User: The target is Transcription regulator AsnC/Lrp ligand binding domain-containing protein.

Target sequence: MILGHRLRLDPAKLGRGLQALLSVQVRPHRRELVGPFVERIRALPESLTVFHLTGPDDYLVHVAVADMTDLQRLVLDEFTSRREVARVETRLIFQQWDCGPMLPPSPTAQTG

Starting antibody Fv, numbered sequentially along each chain: VH: EVQLVESGGGLVKPGGSLRLSCAASGFTFSKYRMSWVRQTPEKRLEWVATILKDGDVKYFPDSVQGRFTISRDNAKNSLYLQMNSLRAEDTAVYYCARLKLFGNDPNDESWGQGTTVTVSS VL: DIVMTQTPLSLSVTPGQPASISCKSSQSYVDPYLEDLFNWYLQKPGQSPQLLIYLVSKRASGVPDRFSGSGSGTDFTLKISRVEAEDVGVYYCLQVLGRLYTFGGGTKVEIK

Co-folded model of the target and the binder:
Amino acid sequence: MILGHRLRLDPAKLGRGLQALLSVQVRPHRRELVGPFVERIRALPESLTVFHLTGPDDYLVHVAVADMTDLQRLVLDEFTSRREVARVETRLIFQQWDCGPMLPPSPTAQTG
Amino acid sequence: EVQLVESGGGLVKPGGSLRLSCAASGFTFSKYRMSWVRQTPEKRLEWVATILKDGDVKYFPDSVQGRFTISRDNAKNSLYLQMNSLRAEDTAVYYCARLKLFGNDPNDESWGQGTTVTVSS
Amino acid sequence: DIVMTQTPLSLSVTPGQPASISCKSSQSYVDPYLEDLFNWYLQKPGQSPQLLIYLVSKRASGVPDRFSGSGSGTDFTLKISRVEAEDVGVYYCLQVLGRLYTFGGGTKVEIK
Repeated sequence: MILGHRLRLDPAKLGRGLQALLSVQVRPHRRELVGPFVERIRALPESLTVFHLTGPDDYLVHVAVADMTDLQRLVLDEFTSRREVARVETRLIFQQWDCGPMLPPSPTAQTG
Repeated sequence: EVQLVESGGGLVKPGGSLRLSCAASGFTFSKYRMSWVRQTPEKRLEWVATILKDGDVKYFPDSVQGRFTISRDNAKNSLYLQMNSLRAEDTAVYYCARLKLFGNDPNDESWGQGTTVTVSS
Repeated sequence: DIVMTQTPLSLSVTPGQPASISCKSSQSYVDPYLEDLFNWYLQKPGQSPQLLIYLVSKRASGVPDRFSGSGSGTDFTLKISRVEAEDVGVYYCLQVLGRLYTFGGGTKVEIK
């Protein structure tokens, strides 16, 4: 099953050699702002993937930027200064490995 | 040279309204967040409002929320502060400022000369 | 709301002697990788405030190296290694935490 085709670009060769995961908690009483928030984050040139999570934080945003100063500006301007955002925690990505293609689970073998 | 020039200050009665303007020059105004900061007669500095570069995000401290609004006209390099329901505690010198927060901005921080607002009966 | 406590309220300093000013914030932004958005200002008599230090410890352009900033979390310090006559004025700190900008109450520095 193929969901589509996309170019995979190396962020470092596009001048975005610093990657991070931003763990975002949204304020419970601002649910009317969540849809616009997600659409805005998806549209950012820095955003690679957005995950909606269970647990204490609501979203995990994978971003790529040029350096630490750009990361700090992004976090202030697009996250912590926004009314719907309660907090953000940064986790830098030092390395990322791609795994093999997705395969269906193997059938269980029985003996006995 | 960066210049920020405030205008529109004056004497106003409690409950009244006043609109401040700030003319910006010497930098690409549309690329920067802008803020209003006031200095009370007791010489305390108080943040009043901030607006992001596109003008669609604005934020304020609780003390002025709902009474003040901030706006910008990027085509005219102008920043505005609309002050409604003024109170005696709003008496201050109001500064227009481009605050330096990040290390990758080659320009230094800039403040205007201030415009005086007096709220008195 | 954030409460910023700036001490002392005033300093009277003999020229050439050191001075130290402290700001303590009621809140901090704890992130393992991002710097605190924390600035120091000098307002000389009759002038608008001037930036001295940004990002806790970085000197603004043209600021002499006798000014240094340090701190993290809730506690921040400005030091002047040798006070000169031109350093007279009122000093303020500023913390930017999310959408909130909070100034300290000011420290008046005078020459004995």

Reply: Every structure and outcome here is a computed prediction, and nothing is measured.

User: What happens with VH tyrosine 59 to aspartate and VH asparagine 104 to aspartate?

Reply: This variant scores above the start and becomes the incumbent. Position 59 trades contact with target Ser81 for a salt bridge to target Arg83. Asp104 gives up a hydrogen bond to target Asp70, now a like-charged neighbour, but pairs with target Arg73. Matching acids to arginines probably helps, though neither substitution is isolated.

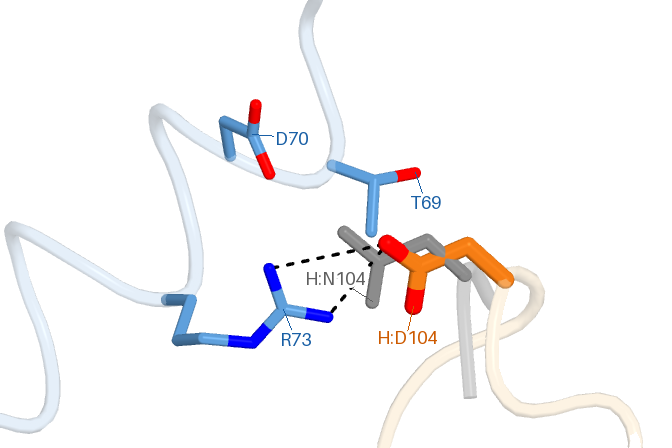
VH asparagine 104 to aspartate near target Thr69, Asp70 and Arg73, with the old side chain gray, the new orange and the target blue. Only one of the repeated predictions is pictured each time, with dashes for its possible hydrogen bonds; the text follows the consensus of the predictions, so the two can differ.

User: And VL aspartate 31 to serine?

Reply: A weaker binder is expected. Asp31 hydrogen-bonds to the backbone and side chain of target Thr90, which the shorter serine seems barely able to reach.

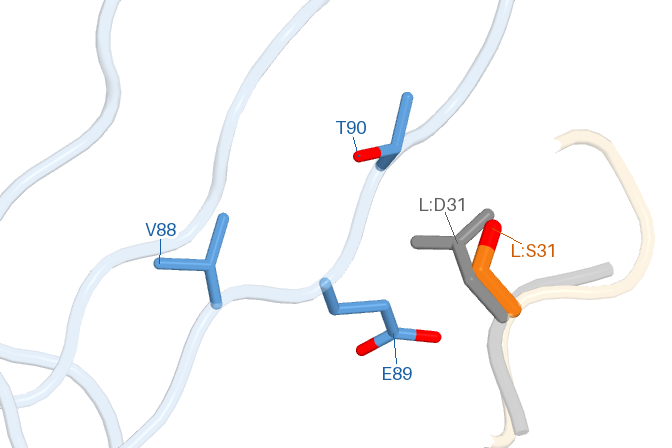
VL aspartate 31 to serine near target Val88, Glu89 and Thr90.

User: What about VL aspartate 31 to arginine?

Reply: It scores far below the incumbent. No reliable pose emerges, but a long cation is plausibly a poor replacement for a compact hydrogen-bond acceptor beside target Thr90.

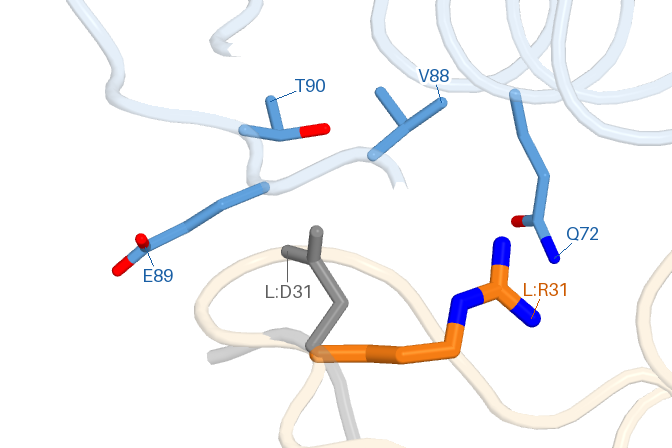
VL aspartate 31 to arginine near target Gln72, Val88, Glu89 and Thr90.

User: How do VH aspartate 56 to glutamate and VH aspartate 104 to threonine fare?

Reply: The pair scores below the incumbent. Glu56 touches target Arg82 without the old salt bridge, although VH Asp54 picks one up. Thr104 keeps target Thr69 but cannot pair with Arg73. Either loss could matter.

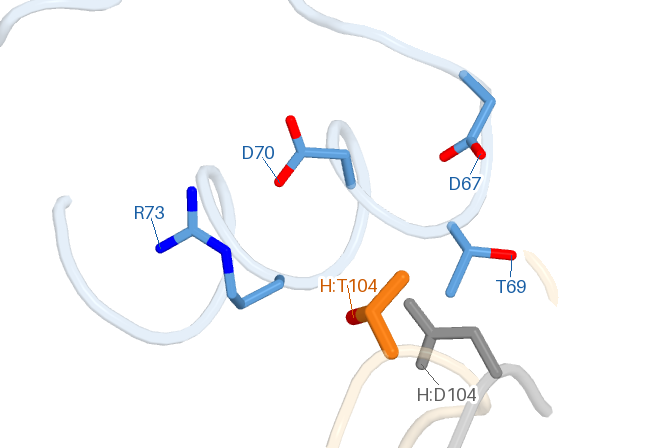
VH aspartate 104 to threonine near target Thr69, Asp70 and Arg73.

User: What about VH aspartate 104 to glycine with VL tyrosine 29 to phenylalanine?

Reply: Binding is expected to weaken. Glycine forfeits the bridge to target Arg73, while VL position 29 loses only faint contacts with target Thr80 and Val88. That points tentatively to the missing acid.

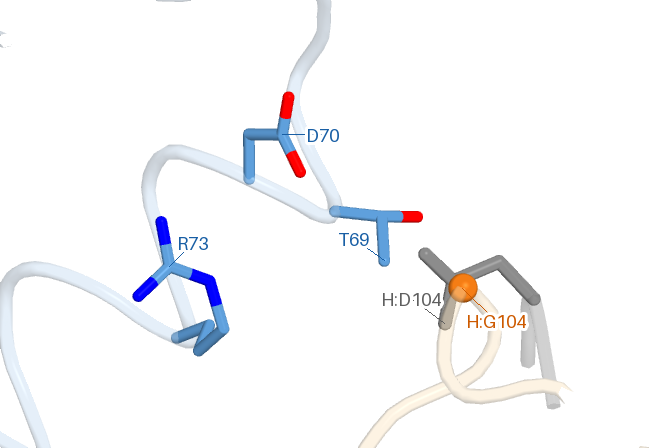
VH aspartate 104 to glycine near target Thr69, Asp70 and Arg73.

User: And VH aspartate 56 to phenylalanine?

Reply: This scores below the incumbent. The ring finds no lasting contact to replace the salt bridge with target Arg82, and VH Asp59 also loses target Arg83. This CDR-H2 position appears to need charge more than bulk.

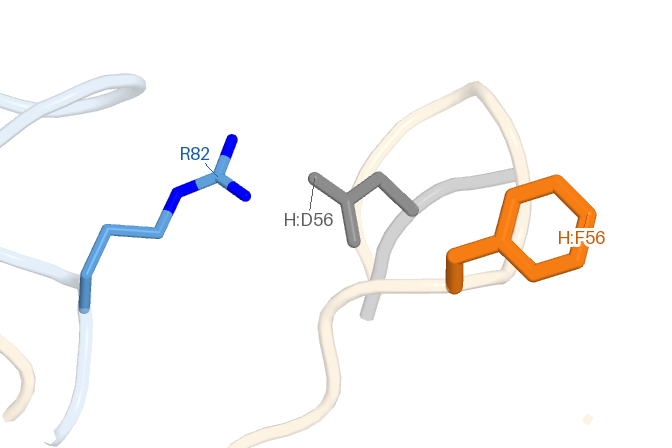
VH aspartate 56 to phenylalanine near target Arg82.

User: What comes of VL tyrosine 29 to leucine, glutamate 35 to proline and phenylalanine 38 to leucine?

Reply: A much weaker binder is expected. Of the original residues, only Glu35 makes a firm contact, a backbone hydrogen bond to target Gln72. The variant's placement is too uncertain to show which substitution hurts.

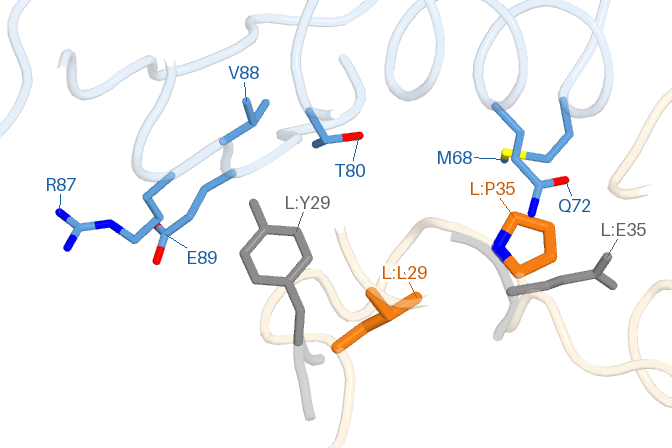
VL glutamate 35 to proline and tyrosine 29 to leucine near target Gln72, Thr80 and Val88.

User: How about VL leucine 34 to tyrosine?

Reply: It scores above the incumbent and replaces it. Leucine lies against target Leu71, Gln72 and Val75. Tyrosine lets go of Val75 but reaches Met68 and hydrogen-bonds to Thr90. A larger ring with a polar tip seems to suit this mixed surface, even as VL Leu37 loses contact.

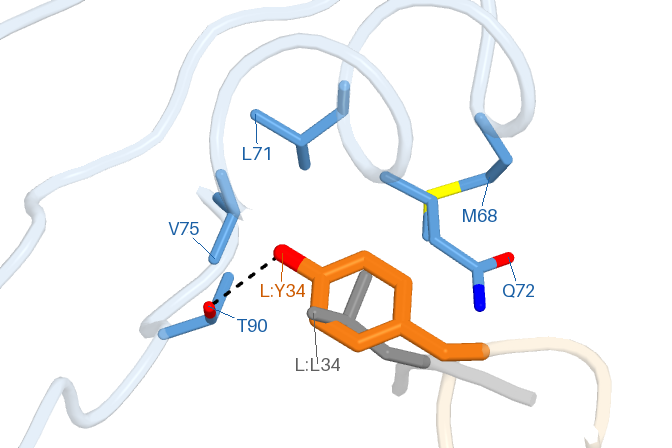
VL leucine 34 to tyrosine near target Met68, Leu71, Gln72, Val75 and Thr90.

User: And VL glutamate 35 to proline alone?

Reply: The variant scores far below the incumbent, with no trustworthy pose. Proline restricts the backbone and may distort CDR-L1 where it meets target Gln72. This substitution could suffice to explain the previous variant's large drop with proline here.

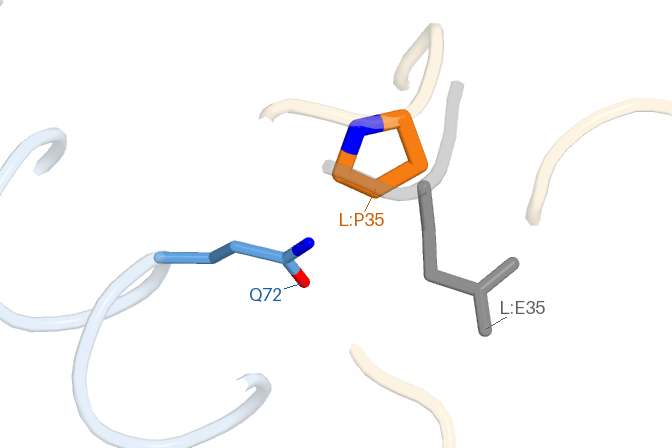
VL glutamate 35 to proline near target Gln72.

User: What if VL glutamate 35 to proline accompanies VL tyrosine 33 to phenylalanine and tyrosine 34 to leucine?

Reply: Predicted binding is again much weaker. Phe33 still touches target Leu92, while Leu34 loses target Met68 and Thr90. Pro35 keeps the backbone hydrogen bond to target Gln72, so losing that bond cannot be the general explanation for proline's cost.

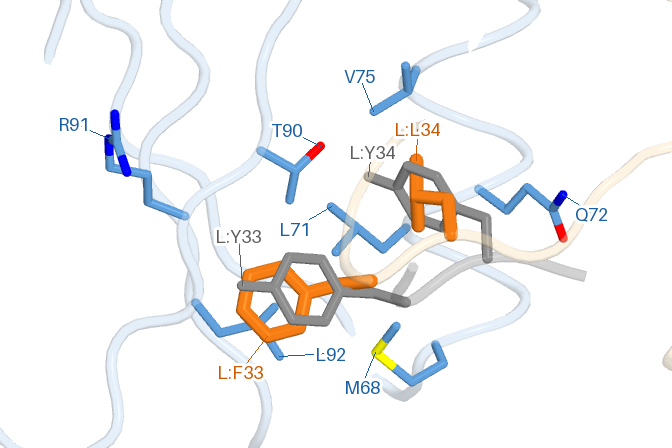
VL tyrosine 34 to leucine and tyrosine 33 to phenylalanine near target Met68, Thr90 and Leu92.

User: What about VH lysine 31 to serine with VL alanine 60 to phenylalanine?

Reply: Together they score below the incumbent. Neither position holds the target before or after, so direct contacts offer no explanation. VH Asp104 loses its bridge to target Arg73, perhaps indirectly.

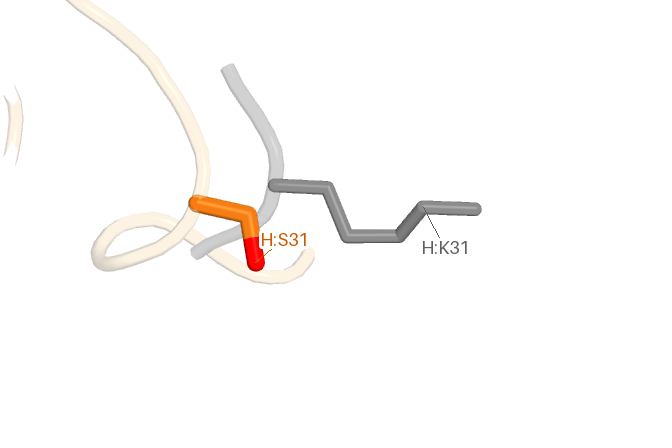
VH lysine 31 to serine, with no target residue close enough to draw.

User: And VH arginine 33 to tryptophan, VH phenylalanine 102 to asparagine and VL arginine 99 to tryptophan?

Reply: That is expected to be a far weaker binder. It removes Arg33's salt bridge to target Asp77, Phe102's packing against target Thr69, Gln72, Arg73 and Leu76, and Arg99's contact with target Ser81. No dependable pose results, and the effects cannot be separated.

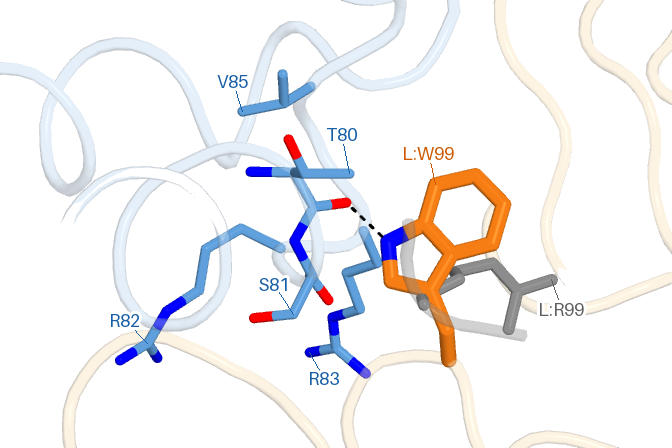
VL arginine 99 to tryptophan near target Thr80, Ser81, Arg82, Arg83 and Val85.

User: What about VH valine 57 to proline, lysine 58 to methionine and proline 106 to arginine?

Reply: A stronger binder is expected, and it becomes the incumbent. Position 57 moves from target Arg82 to Arg83, adding a backbone hydrogen bond. Position 58, previously grazing Arg83, now rests on target Ser81, while position 106 stays clear. CDR-H2 may fit better with one fewer positive charge near the arginines, but no substitution earns individual credit.

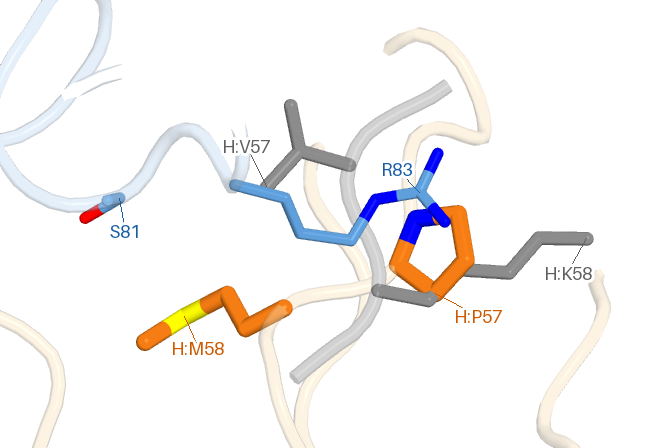
VH valine 57 to proline and lysine 58 to methionine near target Ser81 and Arg83, with the old binder laid onto the new pose.

User: And VH proline 57 to aspartate?

Reply: It scores far below the incumbent. Asp57 forms salt bridges with target Arg82 and Arg83, but VH Asp54 loses the former and VH Asp56 the latter. The new acid also sits near target Glu84. It may merely compete with its neighbours while sacrificing proline's rigidity.

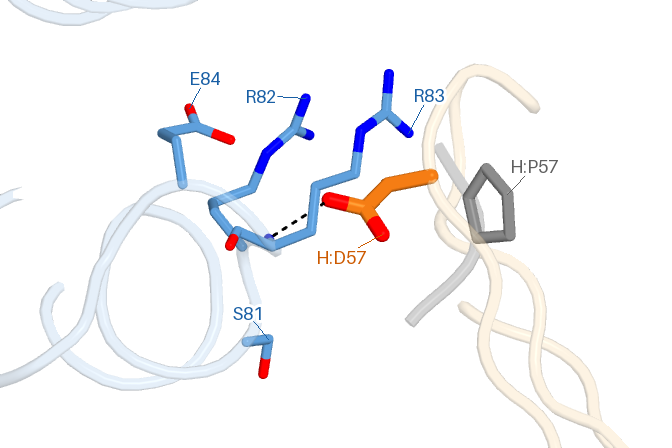
VH proline 57 to aspartate near target Ser81, Arg82, Arg83 and Glu84.

User: How does VL arginine 99 to lysine do?

Reply: It scores about level with the incumbent, which stays. Both side chains sit near the like-charged target Arg27 and hydrogen-bond to the backbone of target Val85. Lysine also reaches the backbone of target Thr80 and Arg82, but VL Asp31 loses its bond to target Thr90, perhaps offsetting that.

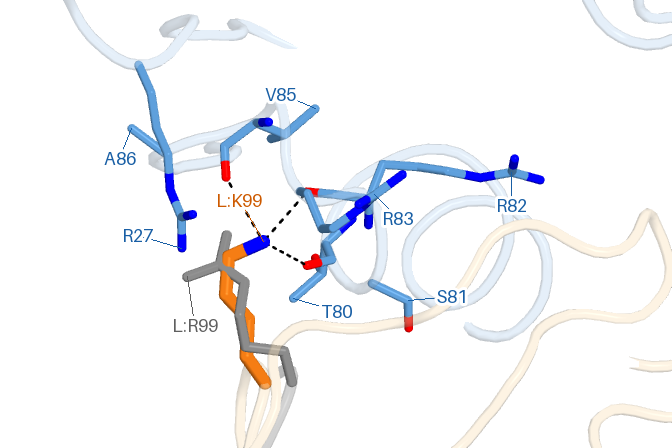
VL arginine 99 to lysine near target Arg27, Thr80, Arg82 and Val85.

User: What about VH aspartate 59 to tyrosine with VL tyrosine 34 to leucine?

Reply: Restoring these starting residues is expected to weaken binding. In the incumbent, Asp59 pairs with target Arg27 and Arg30, whereas tyrosine there makes no steady contact. Leu34 again gives up target Met68 and Thr90. Both losses plausibly contribute.

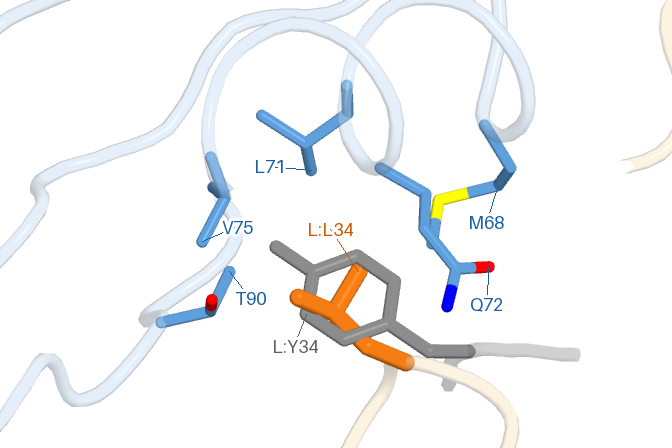
VL tyrosine 34 to leucine near target Met68, Leu71, Gln72, Val75 and Thr90.

User: And VL aspartate 31 to arginine, tyrosine 33 to histidine and tyrosine 34 to arginine?

Reply: This variant scores below the incumbent. His33 keeps target Leu92, but Arg31 swaps the hydrogen bond to target Thr90 for a position near the like-charged Arg87. Arg34 only skims the surface, losing tyrosine's packing. Added positive charge seems ill suited here.

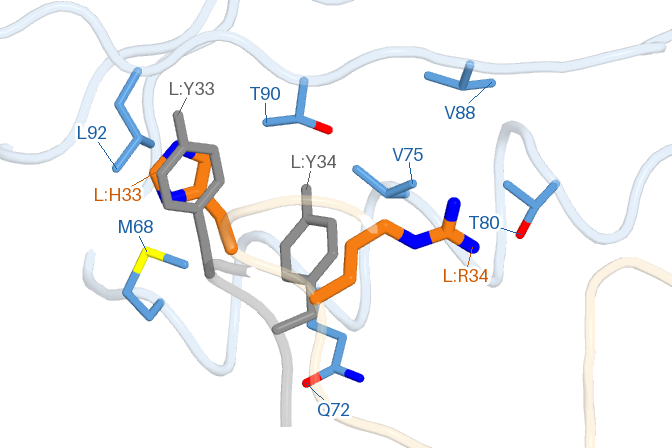
VL tyrosine 34 to arginine and tyrosine 33 to histidine near target Gln72, Thr90 and Leu92.

User: Which design is best overall?

Reply: The incumbent, which scores far above the start and has a confidently predicted interface. It carries VH Pro57, Met58, Asp59, Asp104 and Arg106, plus VL Tyr34.

Final sequence: VH: EVQLVESGGGLVKPGGSLRLSCAASGFTFSKYRMSWVRQTPEKRLEWVATILKDGDPMDFPDSVQGRFTISRDNAKNSLYLQMNSLRAEDTAVYYCARLKLFGDDRNDESWGQGTTVTVSS VL: DIVMTQTPLSLSVTPGQPASISCKSSQSYVDPYYEDLFNWYLQKPGQSPQLLIYLVSKRASGVPDRFSGSGSGTDFTLKISRVEAEDVGVYYCLQVLGRLYTFGGGTKVEIK

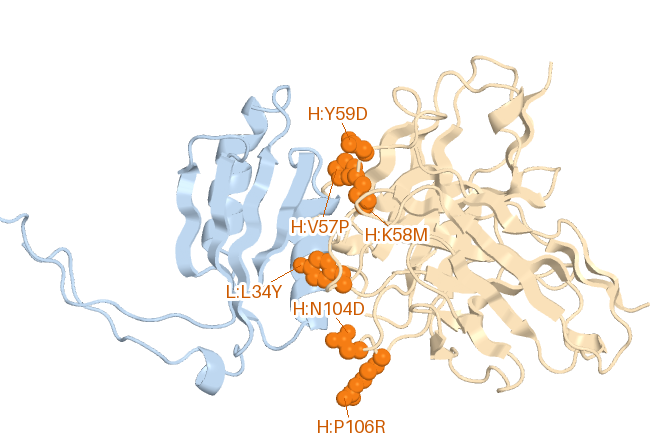
The final complex, with the target pale blue, the binder pale orange and side chains that differ from the start as orange spheres.

User: What does this target want from a binder?

Reply: The predictions favor well-placed acids facing its arginines: VH Asp54 and Asp56 at target Arg82 and Arg83, VH Asp59 at target Arg27 and Arg30, and VH Asp104 at target Arg73. Uncharged VH Pro57 and Met58 sit among them.

Aromatics cover the target's helical face, with VH Phe102 against target Gln72 and Leu76 and VL Tyr34 spanning target Met68 to Thr90. VH Arg33 pairs with target Asp77, although it and Phe102 are never changed alone. VL position 31 favors aspartate beside target Thr90, and VL position 99 accepts arginine or lysine.

The predictions argue against proline at VL 35, arginine or serine at VL 31, phenylalanine at VH 56 and aspartate at VH 57, where a new salt bridge comes at the expense of existing ones.